# Changing a minibinder against an ESAT-6-like protein

The target was an ESAT-6-like protein from Microbacteriaceae.

Target sequence: MSNINVSYDSINNAAGRLEQGRDDLTTKMQELNTLINQLVGDGFVTSQASGAYQAAFENYSNGAKQTIEGLTGLSNFLRKTAQTLQETDQAIASSIQ

Starting binder: SDSLKAEARRVKGRAERLAASLSEDDELFKELLKDKAILLSKMMDVVDVLDEIDGSDEADELEESVEEAMQVAVNGLDAPIDLIEKKLQ

Predicted structure:
Amino acid sequence: MSNINVSYDSINNAAGRLEQGRDDLTTKMQELNTLINQLVGDGFVTSQASGAYQAAFENYSNGAKQTIEGLTGLSNFLRKTAQTLQETDQAIASSIQ
Amino acid sequence: SDSLKAEARRVKGRAERLAASLSEDDELFKELLKDKAILLSKMMDVVDVLDEIDGSDEADELEESVEEAMQVAVNGLDAPIDLIEKKLQ
Repeated sequence: MSNINVSYDSINNAAGRLEQGRDDLTTKMQELNTLINQLVGDGFVTSQASGAYQAAFENYSNGAKQTIEGLTGLSNFLRKTAQTLQETDQAIASSIQ
Repeated sequence: SDSLKAEARRVKGRAERLAASLSEDDELFKELLKDKAILLSKMMDVVDVLDEIDGSDEADELEESVEEAMQVAVNGLDAPIDLIEKKLQ
């Protein structure tokens, strides 16, 4: 495997790693939202500190949602690209015979 | 970028060290710091994968989006750490 950037096996591997990254980010976002809600609800800090935590998380959550949607789209595109390259490669190999 | 990943690693380490120094009475704080540190690590992993997808405009655009989200996460973790450290002094 001398050229990872053009191998359809490497493209499929990258797609799988993006899907794992998407799933990990989604899970951590849900866990952080739960923890932040617990901290606010339990009166953990002054109202100023609680508000700073919520504002910081809301800013992150908006950006992370876009990222998670983009990871899904890119993973799907990579898998379709790898499949097309593999089918093209197989068709060329068959026509040479 | 390399600069943003270095900053993310520094803030992650800072969060981990603070979590390790907190008492059992601050367990929710410890969980929050540990989870945000893990989140930064996962974002860096995604950037690494996107860096491997060379020559794709879509991957480059998405990497910028991940880095923007990572910068927001870094900034949002620094302020809470500063507040916690002031309480410990």

All structures and binding outcomes here were computed, and none was measured experimentally.

## Trial 1: p.Phe29Tyr/p.Leu32Ala/p.Lys87Ala

In the binder's first helix, Phe29 lay against target Phe44 and Val45, and Leu32 against target Ile36, Leu39 and Tyr53. Binder Lys87, in the second helix, had no stable partner.

The predicted verdict was destabilizing for binding, so the starting design remained the baseline. No reliable bound structure emerged. Shortening binder Leu32 may have left a hydrophobic gap, although the changes were not separated.

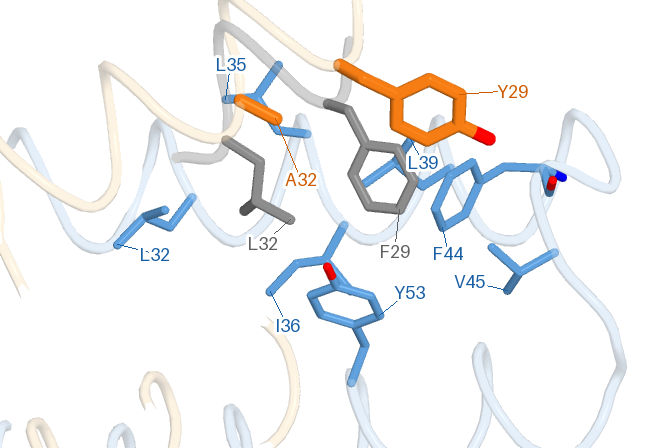
The p.Phe29Tyr/p.Leu32Ala variant is overlaid on the earlier pose near target Ile36, Leu39, Phe44 and Tyr53, with old side chains gray, new ones orange and target residues blue. The close-ups each come from a single predicted structure, whose polar contacts are dashed; some don't hold up in repeat predictions, and the text doesn't count them.

## Trial 2: p.Leu32Ser/p.Leu39Phe/p.Ala73Leu

Binder Leu32 occupied the same hydrophobic patch. Binder Leu39 touched target Leu32 and Tyr60, and second-helix Ala73 also met that tyrosine.

Under this variant, interaction was predicted to be disfavoured, and the binder's placement was uncertain. Serine, like alanine, probably covered the patch poorly, while the two enlarged side chains may have crowded target Tyr60.

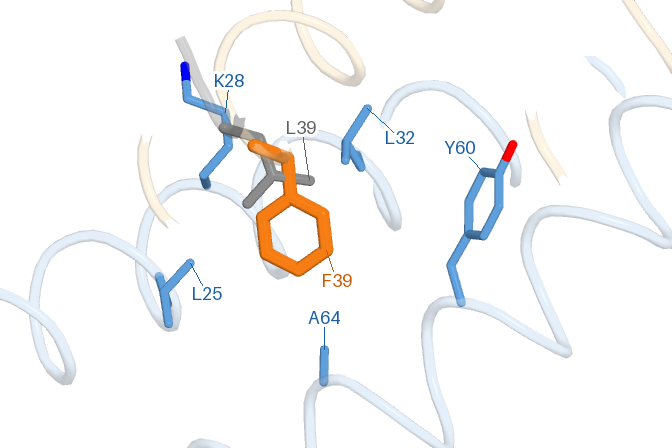
Binder p.Leu39Phe is shown with target Leu25, Lys28, Leu32 and Tyr60.

## Trial 3: p.Asp35Tyr/p.Lys36Phe/p.Gly76Glu

Binder Asp35 formed a salt bridge with target Lys28, sat near the like-charged target Glu31, and touched target Leu32 and Leu35. Binder Lys36 rested on target Leu32, and Gly76 grazed target Ala56.

With these changes, the modelled association seemed to deteriorate, with no dependable pose. Two new rings may have been too bulky, and tyrosine could not preserve the salt bridge.

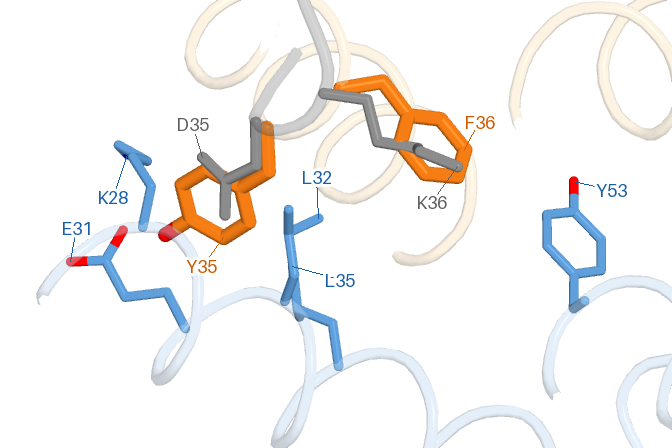
The p.Asp35Tyr/p.Lys36Phe variant is overlaid on the earlier pose beside target Lys28, Glu31, Leu32 and Leu35.

## Trial 4: p.Lys42His/p.Leu62Lys/p.Ala73Pro

Binder Lys42 paired with target Asp24. Along the binder's second helix, Leu62 covered target Gly70, Leu71 and Leu74, while Ala73 met target Tyr60.

The computed verdict was strongly destabilizing for binding, and the complex could not be modelled reliably. Each change carried a plausible cost: a weakened ion pair, a charge among leucines, and a proline interrupting helical hydrogen bonds.

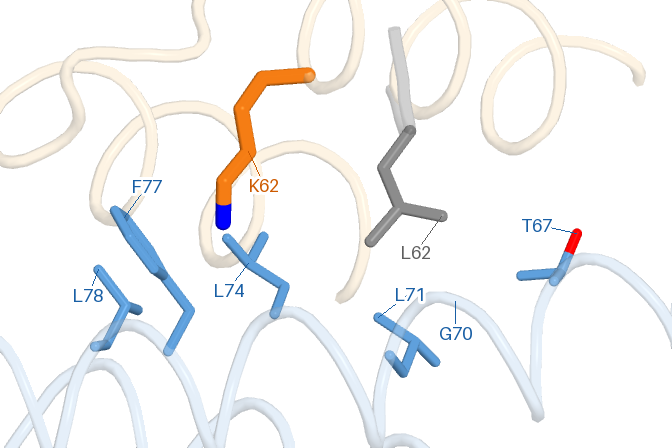
The variant carrying p.Leu62Lys is overlaid on the earlier pose near target Gly70, Leu71 and Leu74.

## Trial 5: p.Leu39Met/p.Ile53Leu

Binder Leu39 contacted target Leu32 and Tyr60. Binder Ile53, in the loop between the helices, touched target Leu78.

Under this variant, interaction was predicted to be strongly favoured, and both changes entered the baseline. Binder Met39 kept both partners and added target Leu25 and Lys28, while Leu53 still met target Leu78. Binder Glu58 and Ala59 gained target Phe77, although some contacts elsewhere were lost. Flexible methionine may have fitted where rigid phenylalanine could not, but its contribution was not isolated.

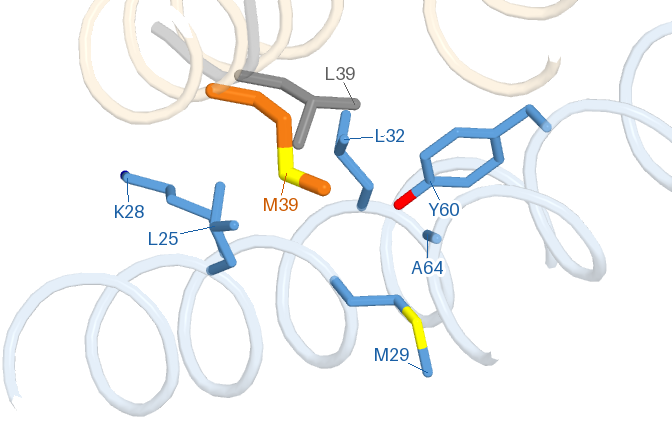
Binder p.Leu39Met is shown among target Leu25, Lys28, Leu32 and Tyr60.

## Trial 6: p.Val46His/p.Val72Trp

Binder Val46, in the first helix, sat against target Gly21 and Leu71. Binder Val72, in the second, faced target Asn59 and Gly63.

With this pair, the modelled association seemed to deteriorate sharply, leaving no trustworthy pose. Glycines let helices approach closely, so these sites probably lacked room for rings.

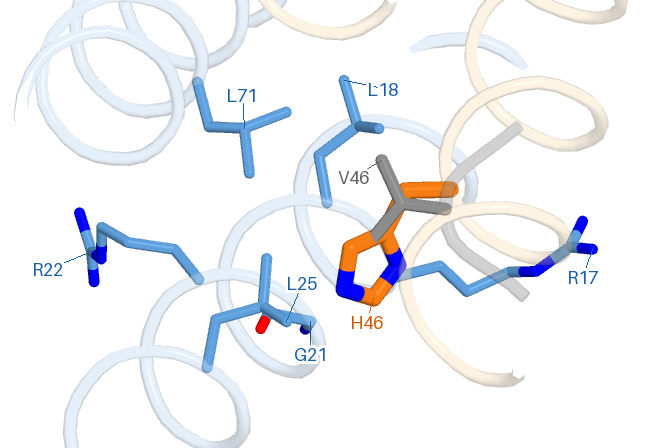
The variant carrying p.Val46His is overlaid on the earlier pose near target Leu18, Gly21 and Leu71.

## Trial 7: p.Asp35Leu/p.Glu58Gly

Binder Asp35 still paired with target Lys28, and binder Glu58 leaned on target Phe77.

The predicted verdict was severely destabilizing for binding, without a well-defined complex. Leucine removed the charge, while glycine removed a contacting side chain and may have loosened the binder's second helix.

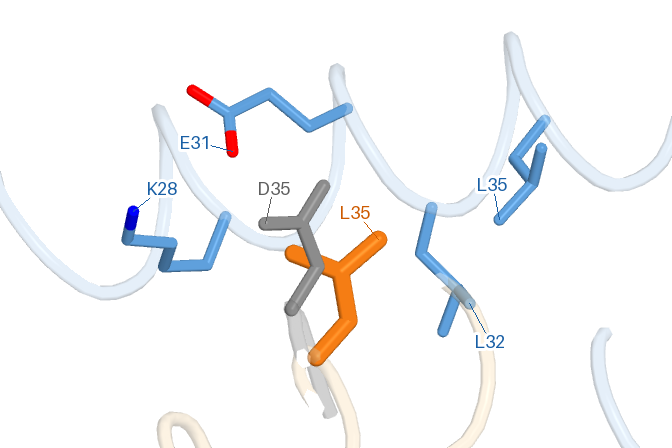
Binder p.Asp35Leu is shown beside target Lys28, Glu31, Leu32 and Leu35.

## Trial 8: p.Asp2Glu/p.Ala73Val

Binder Asp2 made no lasting target contact. Binder Ala73 now nestled against target Gly63 and Ala64.

Under this variant, interaction was predicted to be heavily disfavoured, and docking was uncertain. Valine was the likelier cause: together with the leucine and proline variants, it suggested that this position needed a small, helix-friendly residue.

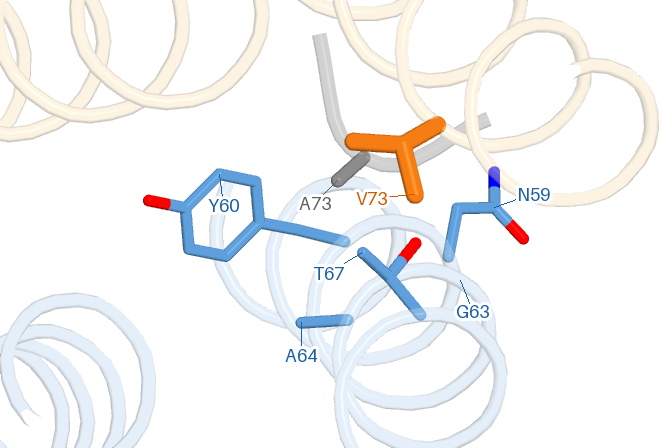
Binder p.Ala73Val is shown facing target Tyr60, Gly63 and Ala64.

## Trial 9: p.Ser56Val/p.Val66Ile

Binder Ser56, in the loop, only brushed target Phe77. Binder Val66 lay against target Gly70 and Leu71.

With these changes, the computed association seemed to deteriorate greatly, and no credible pose remained. Even one extra carbon might have crowded the target's glycine, or valine might have strained the binder's loop. The contacts did not settle which.

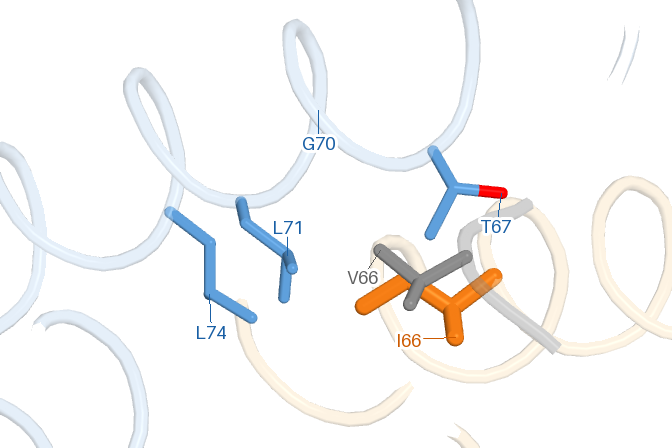
Binder p.Val66Ile is shown near target Thr67, Gly70, Leu71 and Leu74.

## Trial 10: p.Asp35Ser/p.Glu52Lys/p.Glu58Gly

Binder Asp35 and Glu52 formed salt bridges with target Lys28 and Arg17, respectively. Binder Glu58 touched target Phe77.

The modelled verdict was strongly destabilizing for binding, with the binder's position unresolved. Neither bridge could survive, and the new lysine probably repelled target Arg17. The glycine, shared with trial 7, was also suspect.

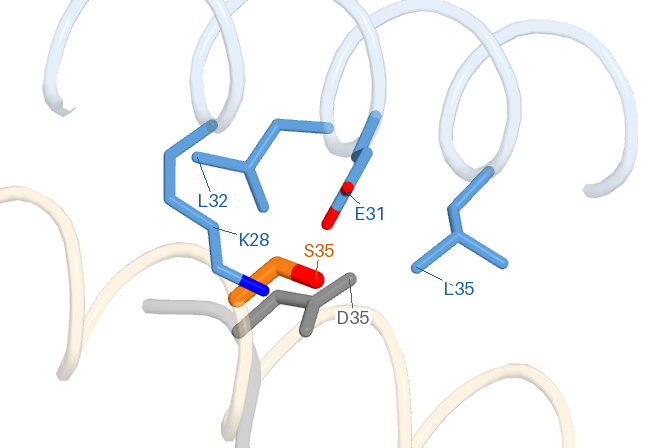
The variant carrying p.Asp35Ser is overlaid on the earlier pose near target Lys28, Glu31 and Leu32.

## Trial 11: p.Glu31Lys/p.Met43Tyr/p.Pro80Met

In the binder's first helix, Glu31 touched target Leu35 and Met43 touched target Leu25. In its second, Pro80 met target Tyr53 and Ala56.

Under this variant, interaction was predicted to be favoured, and all three changes joined the baseline. Binder Lys31 and Tyr43 kept the same partners, while Met80 additionally reached target Ile36, Phe57 and Tyr60. Binder Asp35 no longer sat close to target Glu31. Methionine filling an aromatic hollow was an attractive explanation, though it was never tested alone.

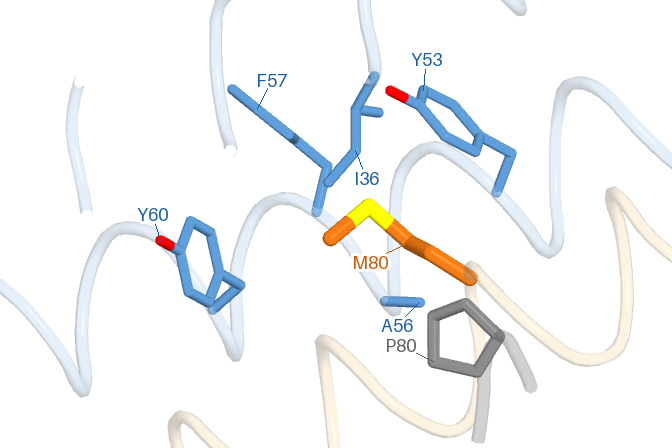
Binder p.Pro80Met is shown among target Ile36, Tyr53, Ala56, Phe57 and Tyr60.

## Trial 12: p.Leu50Tyr/p.Leu83Tyr/p.Lys87Tyr

Binder Leu50 spanned target Leu18 and Leu74. Near the binder's C terminus, Leu83 touched target Ala52 and Tyr53, and Lys87 now rested on target Phe44.

With these tyrosines, the predicted association seemed to deteriorate markedly. Binder Tyr83 hydrogen-bonded to the backbone of target Phe44, and Tyr87 lay against that residue. However, binder Tyr50 had no stable partner, and Val46 and Val66 lost their contacts with target glycines. One new hydrogen bond apparently could not offset the lost packing.

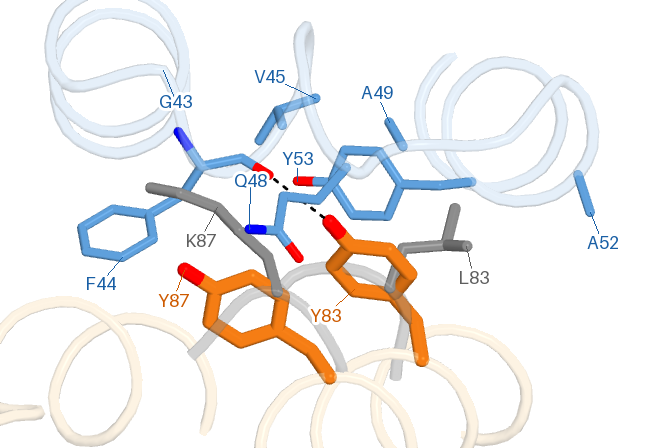
Binder p.Leu83Tyr/p.Lys87Tyr is shown near target Phe44, Ala49 and Tyr53.

## Trial 13: p.Leu62Trp/p.Lys87Glu

Binder Leu62 contacted target Leu74 and Phe77, and binder Lys87 contacted target Phe44.

The predicted verdict was strongly destabilizing for binding. Binder Trp62 met target Gly70, Gly73 and Leu74 but missed Phe77, while Glu87 only skimmed the surface. Binder Leu32 also lost target Leu35 and Leu39, suggesting that a poor local fit disturbed distant packing.

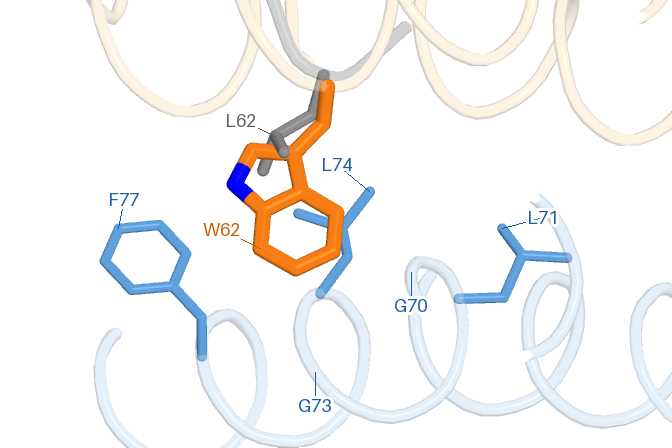
Binder p.Leu62Trp is shown with target Gly70, Gly73, Leu74 and Phe77.

## Trial 14: p.Leu53Tyr/p.Lys87Met

Binder Leu53 touched target Leu78 from the loop, while binder Lys87 lay on target Phe44.

Under this variant, interaction was computed to be strongly disfavoured. Binder Met87 kept its partner, but Tyr53 contacted target Ala14 instead of Leu78. Binder Met70 and Met80 lost target Met29 and Ile36, respectively. The ring may have been too large for a site that accepted isoleucine and leucine.

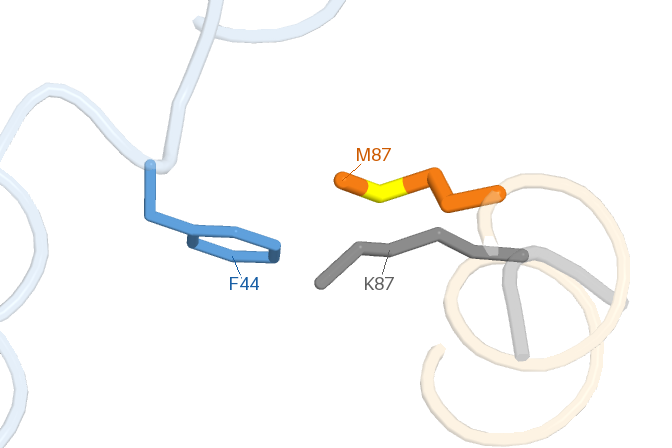
Binder p.Lys87Met is shown beside target Phe44, with the old binder overlaid on the new pose.

## Trial 15: p.Ala69Val/p.Leu83Asp

In the binder's second helix, Ala69 faced target Gln66 and Thr67, and Leu83 covered target Ala52 and Tyr53.

With this pair, the modelled association seemed to deteriorate steeply. The binder shifted: its Val69 met target Gly63, its Asp83 hardly reached target Tyr53, and its Val66 lost target Gly70 and Leu71. Added bulk at a close approach and charge on a nonpolar patch were both plausible causes.

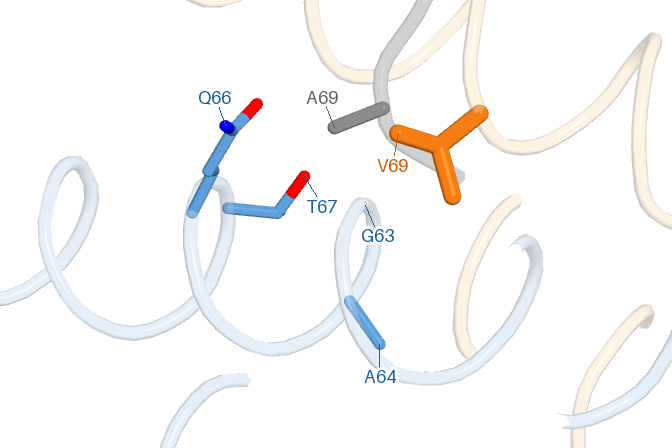
Binder p.Ala69Val is shown near target Gly63, Gln66 and Thr67.

## Trial 16: p.Leu62Gln/p.Ala69Ser/p.Lys87Leu

Binder Leu62 touched target Leu74 and Phe77, binder Ala69 touched target Gln66 and Thr67, and binder Lys87 touched target Phe44.

The predicted verdict was destabilizing for binding, and the pose moved. Binder Gln62 met target Gly70 and Leu74 but lost Phe77, Ser69 made only glancing contacts, and Leu87 stayed on target Phe44. As with lysine and tryptophan, glutamine probably lacked leucine's combination of size and hydrophobicity.

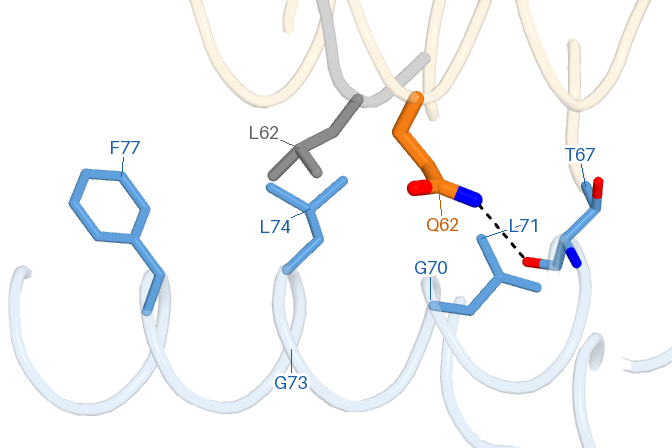
Binder p.Leu62Gln is shown with target Gly70, Leu74 and Phe77.

## The best design and what the target favoured

The best design came from trial 11 and carried p.Glu31Lys/p.Leu39Met/p.Met43Tyr/p.Ile53Leu/p.Pro80Met. It was predicted to bind far better than the starting design, with a confidently modelled interface.

Final binder: SDSLKAEARRVKGRAERLAASLSEDDELFKKLLKDKAIMLSKYMDVVDVLDELDGSDEADELEESVEEAMQVAVNGLDAMIDLIEKKLQ

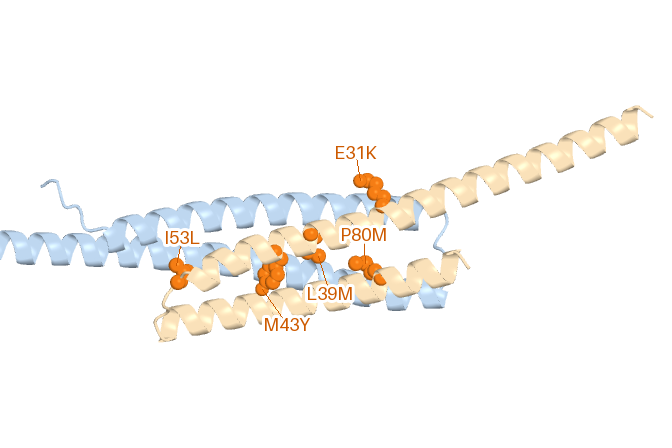
The final complex shows the target in pale blue, the binder in pale orange and the changed side chains as orange spheres.

The predictions favoured two binder helices presenting mostly nonpolar side chains. Flexible methionines suited binder position 39, against target Leu25, Met29 and Leu32, and position 80, against target Ile36, Tyr53, Phe57 and Tyr60. Leucines suited binder positions 32, 50, 53, 62 and 83, covering hydrophobic patches along the target.

Close approaches favoured small residues: binder Val46, Val66 and Val72 opposite target glycines, with alanines at 69 and 73. Binder Glu52 supplied a salt bridge to target Arg17. Every variant replacing binder Asp35 or Lys87 fared worse, although the final contacts did not explain why, and Asp35 no longer showed its salt bridge.

Because changes always came in groups, these preferences remained inferences. Overall, the predictions argued against extra bulk opposite target glycines, polar residues or large rings in place of the interface leucines, and glycine or proline within the binder's second helix.